Side-chain swaps in a nanobody against a DUF4314 protein

The target is a DUF4314 domain-containing protein from Bacillota: MKQIHPGMLKQLRDYYKPGTRVMLVRMDDPYSKLQPGDSGTVSFIDDTGTVFVNWDSGSSLGVVFGIDEIRKIEE

The starting nanobody, numbered sequentially along its chain, is: DVQLVESGGGLVQPGGSLRLSCAASGFTSRILDEGWFRQAPGKEREFIGAIVVVIDSTYYEVSEKGRFTISRDNSKNTLYLQMNSLRPEDTAVYYCAALVQVTRSGQYEYWGQGTLVTVSS

Predicted starting complex, target first:
């Protein structure tokens, strides 16, 4: 199981609070139908630093911080 | 090749200030988290604080809150540590360290060689 520094995890959770709107920048998952530019709403961040997102497309696929990339957006 | 180089160390009187720099070069992946550590003679290495680079958010070991400030100039790929109100017990070798992905151990993967800070009358 991945371990994330507790301080880093706190910063991620404070930044990507539930309800935060995000846009996918890049995803390294060949089975995902998500594309760069897709938008979603942050659900939560688990203890490993994975950001779970309810994507507008209907996916709830998690974003692995450091491998996949998202950014905050205003909508 | 990947390199972290600290600078700015030296001799300073108690109550003084120093600003340390850590220049990063050769990274092919972006740095996710970059931080400062120190090790005094005969002691274990001690975490000071770090920045989560992509979200520009700093965090500190509780005991160091208030005297030390971490910042980063992303255009120069350089991390800073501003140390104020220095005390003799701050005497140590200061290291910067970087993380390019979340790892199994949570330990930093890249380290500089350190810069010596001596706080003495």
């Amino acid at each position: 199981m991945k371990q994330i520094h507790p301080g880093m995890l706190k910063q991620l959770r404070d930044y990507y609070k539930p309800g935060t709107r995000v846009m996918l920048v890049r995803m390294d998952d060949p089975y995902s139908k998500l594309q760069p530019g897709d938008s979603g709403t942050v659900s939560f961040i688990d203890d490993t630093g994975t950001v779970f997102v309810n994507w507008d497309s209907g996916s709830s696929l998690g974003v692995v911080f450091g491998i996949d990339e998202i950014r905050k957006i205003e909508e | 090749d990947v390199q972290l180089v600290e600078s700015g160390g030296g001799l300073v009187q108690p109550g003084g200030s120093l600003r340390l720099s850590c220049a990063a070069s050769g990274f092919t992946s972006r740095i996710l988290d970059e931080g400062w550590f120190r090790q005094a003679p005969g002691k274990e290495r001690e975490f000071i604080g770090a920045i989560v680079v992509v979200i520009d958010s700093t965090y500190y070991e509780v005991s160091e809150k208030g005297r030390f400030t971490i910042s980063r100039d992303n255009s120069k790929n350089t991390l800073y540590l501003q140390m104020n109100s220095l005390r003799p017990e701050d005497t140590a070798v200061y290291y910067c360290a970087a993380l390019v992905q979340v790892t199994r151990s949570g330990q930093y993967e890249y380290w500089g060689q350190g810069t010596l800070v001596t706080v003495s009358s």

Every gain, loss and neutral effect described here, like every structure, is computed rather than measured.

The first variant, Arg104→Lys in the binder's CDR3, leaves predicted binding about the same. Arginine only grazes target Met1, Lys2 and Gln3, while lysine keeps the positive charge and rests against Met1. The starting design remains the reference, on which further swaps are made and judged.

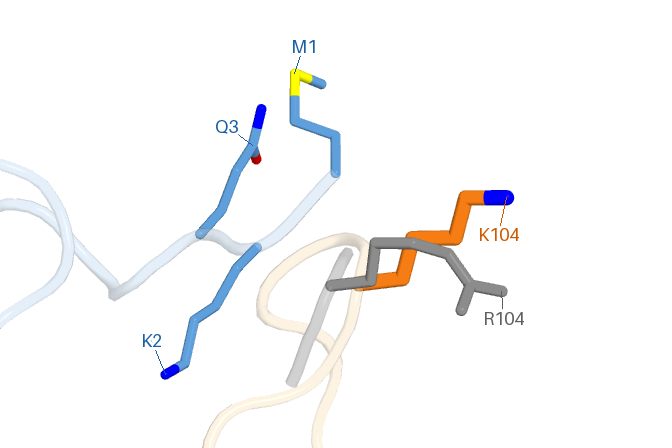
Arg104→Lys near target Met1, Lys2 and Gln3, with the old side chain gray, the new one orange and target residues blue. The close-ups each come from a single predicted structure, whose polar contacts are dashed; the text counts only contacts that most of the models share.

Gln101→Arg + Val102→Ile + Gln107→Leu is roughly neutral in the calculation and is not kept. The longer side chain at 102 stays against target Lys2 and trades Ile4 for Phe65, one hydrophobic partner for another. Binder positions 101 and 107 have no lasting contact before or after.

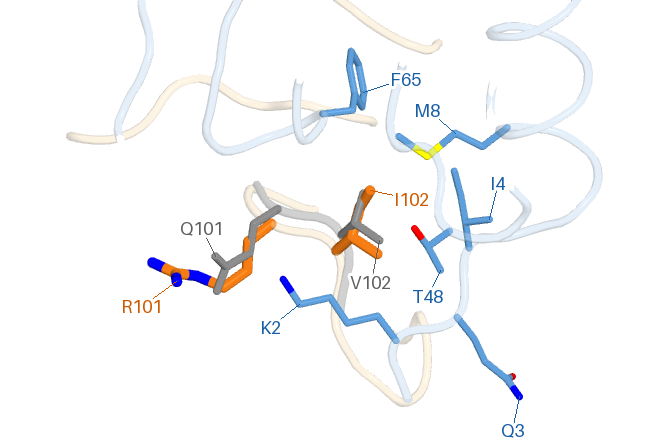
Val102→Ile and Gln101→Arg, with target Lys2, Ile4 and Phe65.

Ile55→Val + Tyr59→Arg + Ser105→Gly gives a large predicted loss. In the reference, binder Ile55 lies against target Gln11, Leu12, Tyr15 and Tyr16, and Tyr59 covers target His5, Gly7, Met8 and Gln11. The variant cannot be placed reliably, perhaps because a shorter side chain and a charged one fit this mostly helical surface poorly.

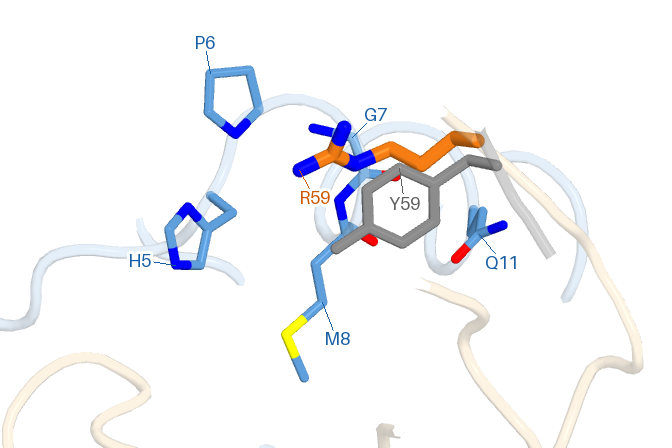
Tyr59→Arg beside target His5, Gly7, Met8 and Gln11.

Ser105→Asn + Gln107→Leu + Tyr108→Thr is expected to enhance affinity greatly and becomes the reference. The new residues hardly engage: Asn105 brushes target Met1 where serine brushed Gln3, Leu107 newly skims target Lys2, Ile4 and Thr48, and position 108 still has no steady partner.

The binder shifts, however. Its Val52 gains target Leu12, Leu99 gains Ile4 and Gln101 gains Val64. Binder Arg30 leaves both a salt bridge with target Glu69 and the like charge of target Arg26, while binder Arg104 now pairs with Asp68. The benefit probably comes from this repositioning, and no single swap can be credited.

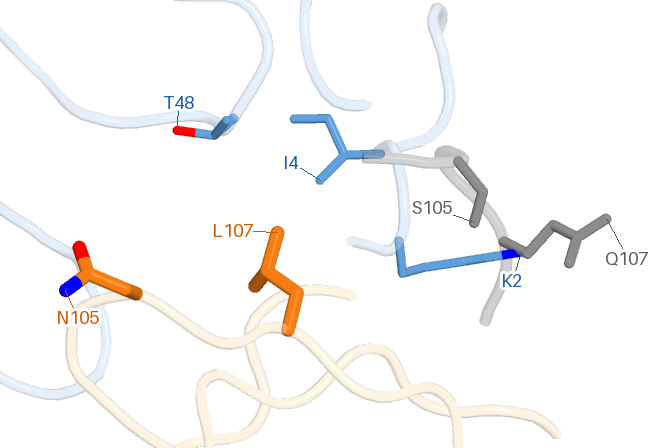
Gln107→Leu and Ser105→Asn near target Lys2, Ile4 and Thr48, with the old binder overlaid on the new pose.

With Leu32→Ser + Ile55→Leu + Arg104→Val, predicted binding is much weaker, and no dependable complex emerges. Serine removes the hydrophobic bulk that met target Met8 and Phe65, leucine reshapes a side chain facing the helix, and valine cannot form a salt bridge with target Asp68. Any of these could contribute.

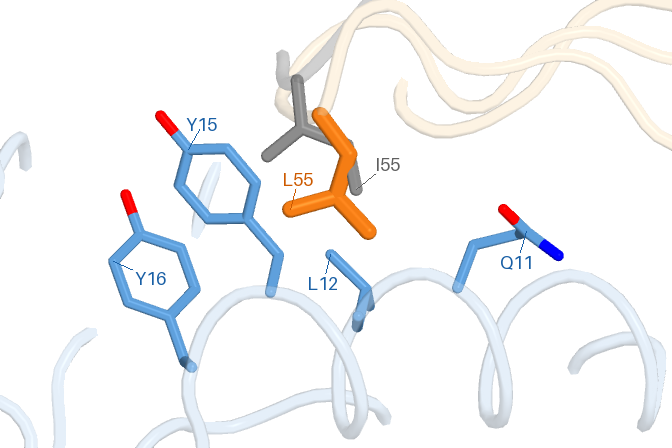
Ile55→Leu overlaid on the earlier pose, with target Gln11, Leu12, Tyr15 and Tyr16.

Asp33→Ser, in CDR1, is strongly disfavored by the calculation. Serine keeps the aspartate's contact with target Met8 and even adds a hydrogen bond to its backbone. Yet the binder moves: framework Phe37 and Phe47 gain contacts, while Leu32 and Val52 lose target Met8 and Tyr59 loses target His5. A new hydrogen bond apparently cannot repay the disturbed packing.

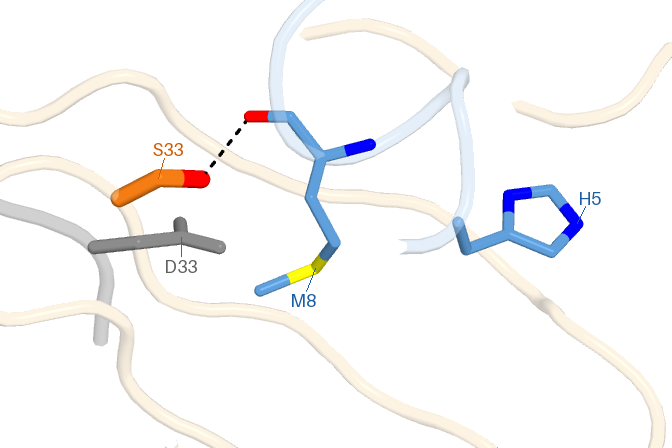
Asp33→Ser beside target His5 and Met8.

Arg30→Tyr + Tyr59→Met + Thr103→Val is expected to reduce affinity sharply. In the reference, binder Arg30 rests on target Gly66 and Ile67, and Thr103 just reaches Ile67. The variant's binding geometry is uncertain, so losing the flat ring at 59 is only one plausible cause.

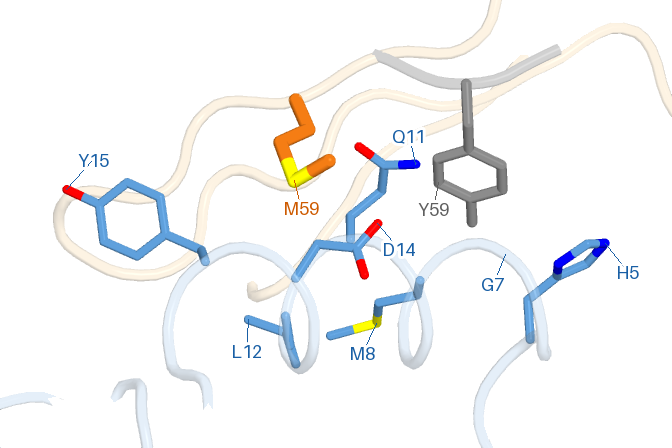
Tyr59→Met overlaid on the earlier pose, with target His5, Gly7, Met8 and Gln11.

Tyr59→Asn alone produces a large predicted loss and leaves no trustworthy placement. Asparagine can form hydrogen bonds but is probably too small to cover target His5, Gly7, Met8 and Gln11. Because glycine has no side chain, it leaves a stretch of helix open to a broad ring such as tyrosine's.

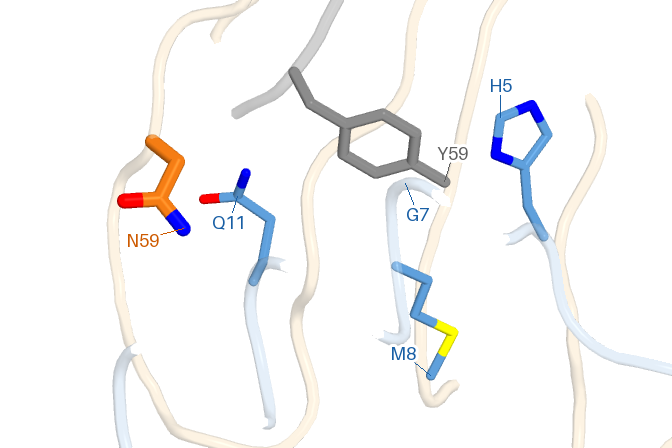
Tyr59→Asn on the earlier pose, facing target His5, Gly7, Met8 and Gln11.

For Val52→Tyr + Ile55→Glu + Tyr59→Phe, predicted binding is far weaker. With no reliable structure, the reasons are conjecture: tyrosine may crowd the space valine fills against target Met8 and Leu12, glutamate brings charge to the patch around target Leu12 and Tyr15, and phenylalanine lacks the hydroxyl at 59.

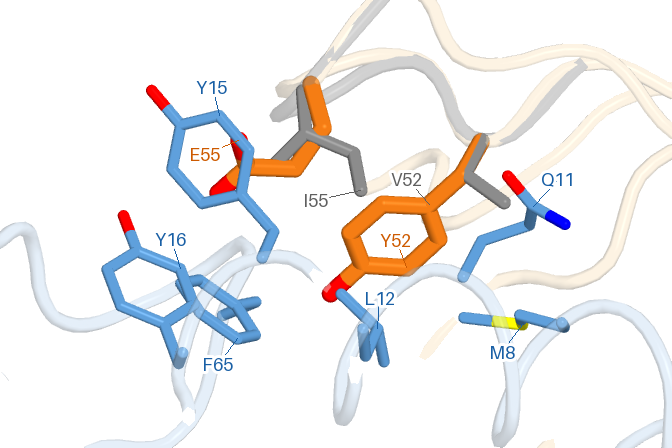
Val52→Tyr and Ile55→Glu on the earlier pose, with target Met8, Leu12, Tyr15 and Phe65.

Leu32→Trp + Tyr59→Val + Leu107→Asp is heavily disfavored by the calculation. Trp32 retains target Phe65 but loses Met8, and Val59 holds none of the tyrosine's contacts. The binder shifts, bringing Asp107 against target Lys2 and restoring the salt bridge from Arg30 to target Glu69, but Val52 and Leu99 leave target Leu12 and Ile4. The charged contacts seem a poor exchange for hydrophobic packing.

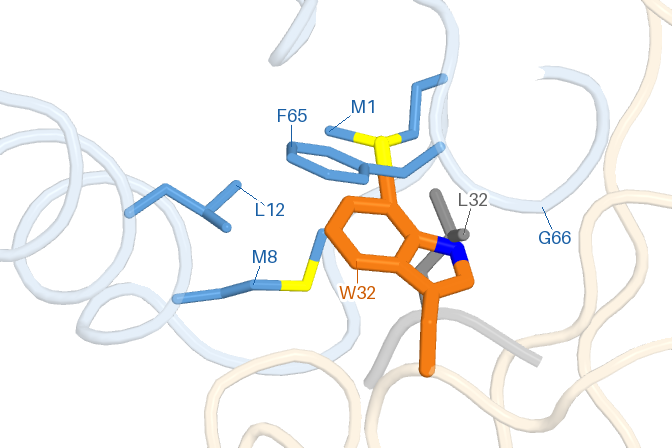
Leu32→Trp among target Met8, Leu12, Phe65 and Gly66.

Arg30→Tyr + Leu99→Phe + Arg104→Gly brings a steep predicted loss. Glycine gives up everything Arg104 did on the target: the salt bridge to Asp68, the hydrogen bond to the Asp28 backbone and the packing against Asp29 and Ile67. Phe99 also loses target Ile4, and Tyr30 merely grazes target Gly66, so the cost may be shared.

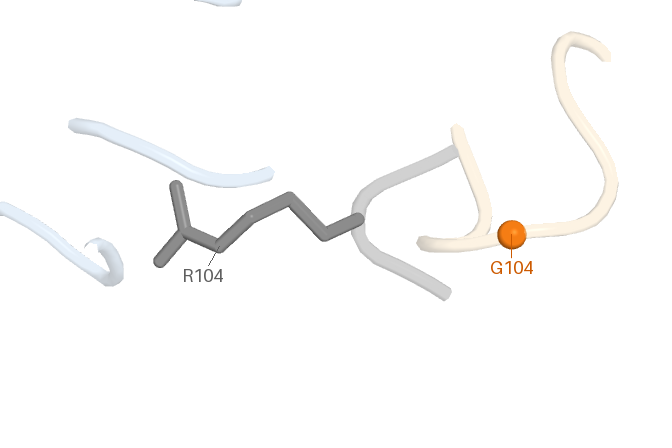
Arg104→Gly, with the old binder overlaid on the new pose and no target residue near enough to draw.

Val52→Ile + Arg104→Lys + Glu109→Asp is expected to reduce affinity greatly, although each swap is conservative. Ile52 loses target Leu12. Lys104 forms salt bridges with target Asp29 and Asp68 but lacks the hydrogen bond to the Asp28 backbone, and Asp109 adds a salt bridge to target Lys2. Exact shape and hydrogen bonding may matter more here than additional charge pairs.

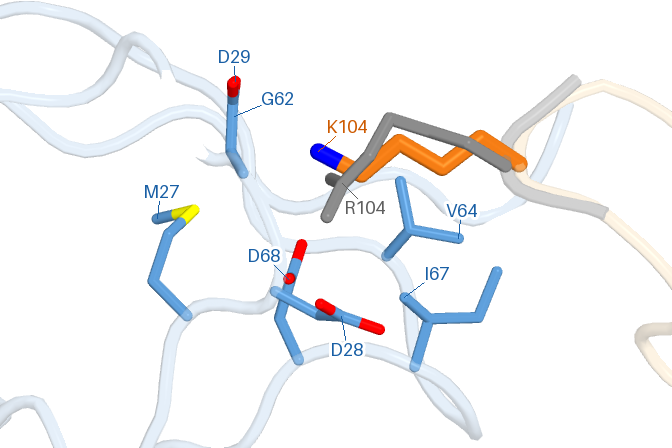
Arg104→Lys with target Asp28, Asp29, Val64, Ile67 and Asp68.

Asp33→Leu + Ser57→Trp + Thr103→Trp makes predicted binding much weaker, and the binder finds no convincing position. Its small Ser57 had hydrogen-bonded to target Gln11, a geometry tryptophan is unlikely to reproduce. The added bulk at 103, or the removal of Asp33 from beside target Met8, could also be responsible.

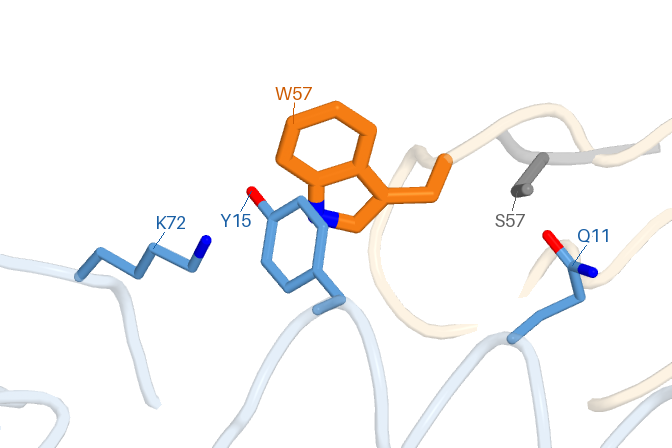
Ser57→Trp on the earlier pose, near target Gln11, Tyr15 and Lys72.

Ser57→Asn + Tyr59→Trp + Leu99→Asn registers a large predicted loss. The contacts do not explain it, since each position keeps its partners, including the hydrogen bond to target Gln11. A polar amide at 99 may simply suit target Ile4 less well than leucine does.

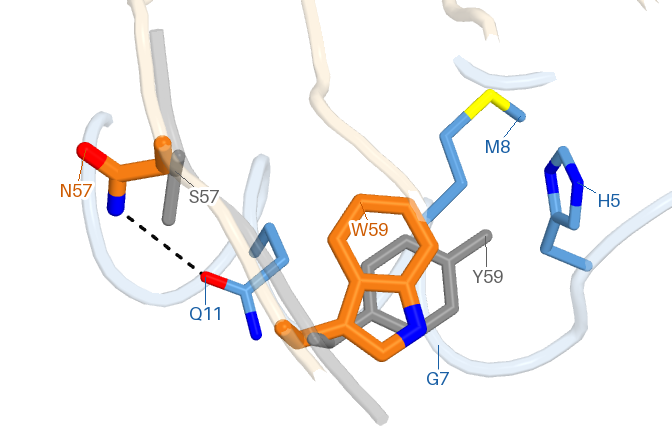
Tyr59→Trp and Ser57→Asn against target His5, Gly7, Met8 and Gln11.

Asp33→Asn + Leu99→Phe + Thr108→Asp is strongly disfavored by the calculation. Asn33 still meets target Met8, and position 108 still has no settled contact. Phe99 again fails to hold target Ile4, suggesting that a rigid ring cannot stand in for leucine, though the charge changes at 33 and 108 may also count.

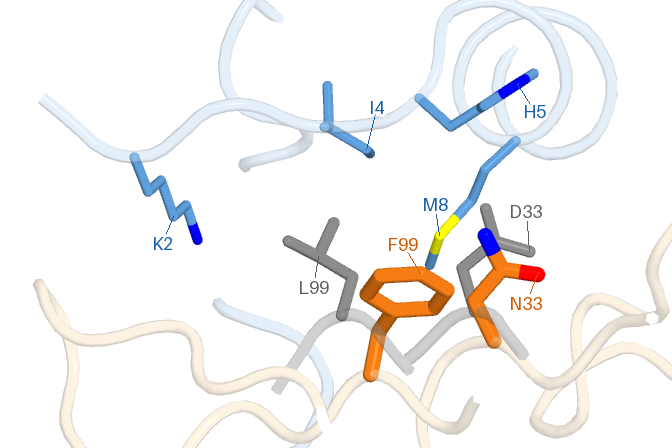
Leu99→Phe and Asp33→Asn, with target Lys2, Ile4, His5 and Met8.

Gln101→Arg alone yields a predicted gain and becomes the reference. Arginine keeps the glutamine's contacts with target Val64 and Ile67, adds Gly66 and hydrogen-bonds to the Phe65 backbone. Binder Ile55 also regains target Tyr16. Arginine's length and hydrogen-bond donors appear well matched to this target loop. The same swap was part of an earlier neutral variant, where it had no steady partner, so its value probably depends on the shifted pose.

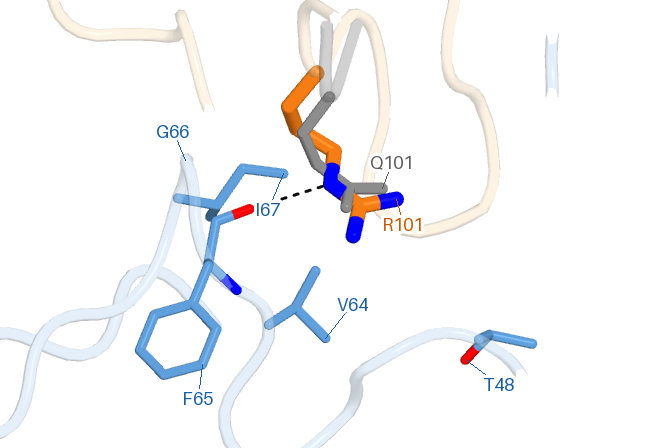
Gln101→Arg beside target Val64, Phe65, Gly66 and Ile67.

Val54→Thr + Tyr59→Arg + Leu99→Thr is expected to reduce affinity severely. The swaps put polar groups where binder Val54 met target Phe65 and Leu99 met target Ile4, and remove the ring that covered the helix. Poorer packing is likely, but the modelled complex is too uncertain to show it.

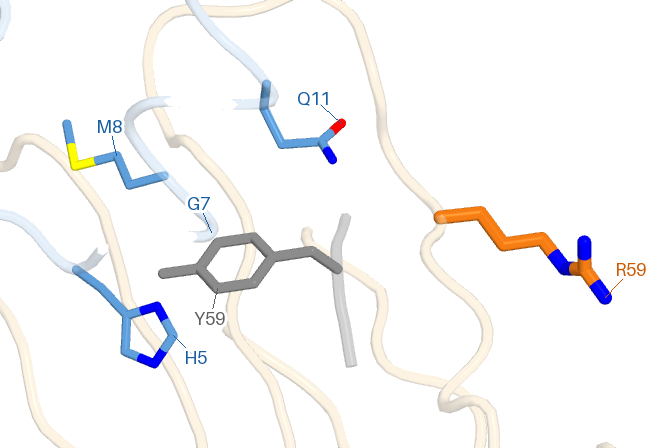
Tyr59→Arg on the earlier pose, with target His5, Gly7, Met8 and Gln11.

With Val52→Tyr + Val54→Pro + Arg101→Trp, predicted binding is far weaker and no credible arrangement results. Tryptophan may be unable to copy arginine's hydrogen bond to the target Phe65 backbone, while a bulky tyrosine and a backbone-restricting proline could distort CDR2.

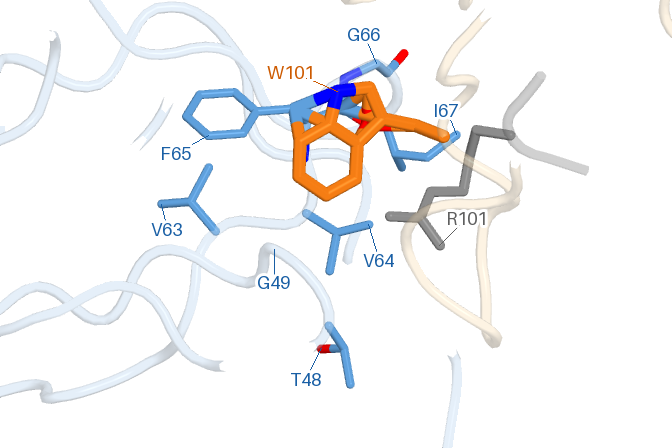
Arg101→Trp near target Val64, Phe65, Gly66 and Ile67.

The best design overall carries Gln101→Arg + Ser105→Asn + Gln107→Leu + Tyr108→Thr. It shows a large predicted gain over the start, and its interface is modelled with confidence.

Its sequence is: DVQLVESGGGLVQPGGSLRLSCAASGFTSRILDEGWFRQAPGKEREFIGAIVVVIDSTYYEVSEKGRFTISRDNSKNTLYLQMNSLRPEDTAVYYCAALVRVTRNGLTEYWGQGTLVTVSS

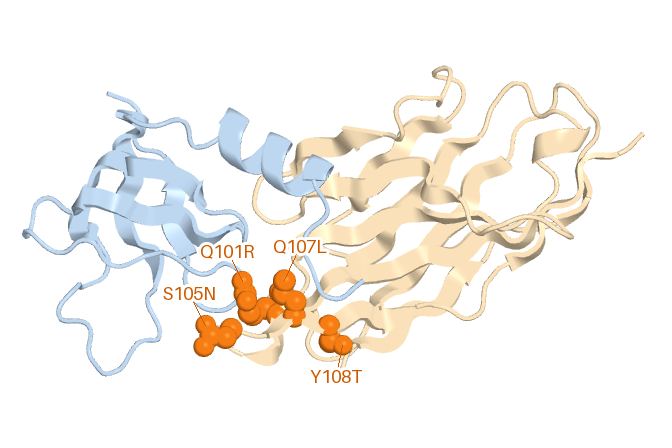
The whole final complex, with the target pale blue, the binder pale orange and the side chains that differ from the start as orange spheres.

The predictions favor a binder that covers the target's helical face around Met8, Gln11, Leu12 and Tyr15, together with nearby Phe65 and Ile4, using closely fitted side chains. On the binder, that means aliphatic Leu32, Val52, Val54, Ile55 and Leu99, a small hydrogen-bonding Ser57, and Tyr59 and Asp33, the two in this group whose importance single swaps support. In CDR3 they favor arginines at 101, reaching the target's Phe65 backbone, and at 104, reaching its Asp28 backbone and Asp68, in the pose that accompanies binder Asn105, Leu107 and Thr108.

The calculations argue against replacing binder Tyr59 or Asp33. With less certainty, because those swaps came in groups, they also argue against putting large rings or polar groups at the aliphatic positions. An added salt bridge or hydrogen bond is not expected to help when it costs packing on the target's Ile4, Met8 or Leu12.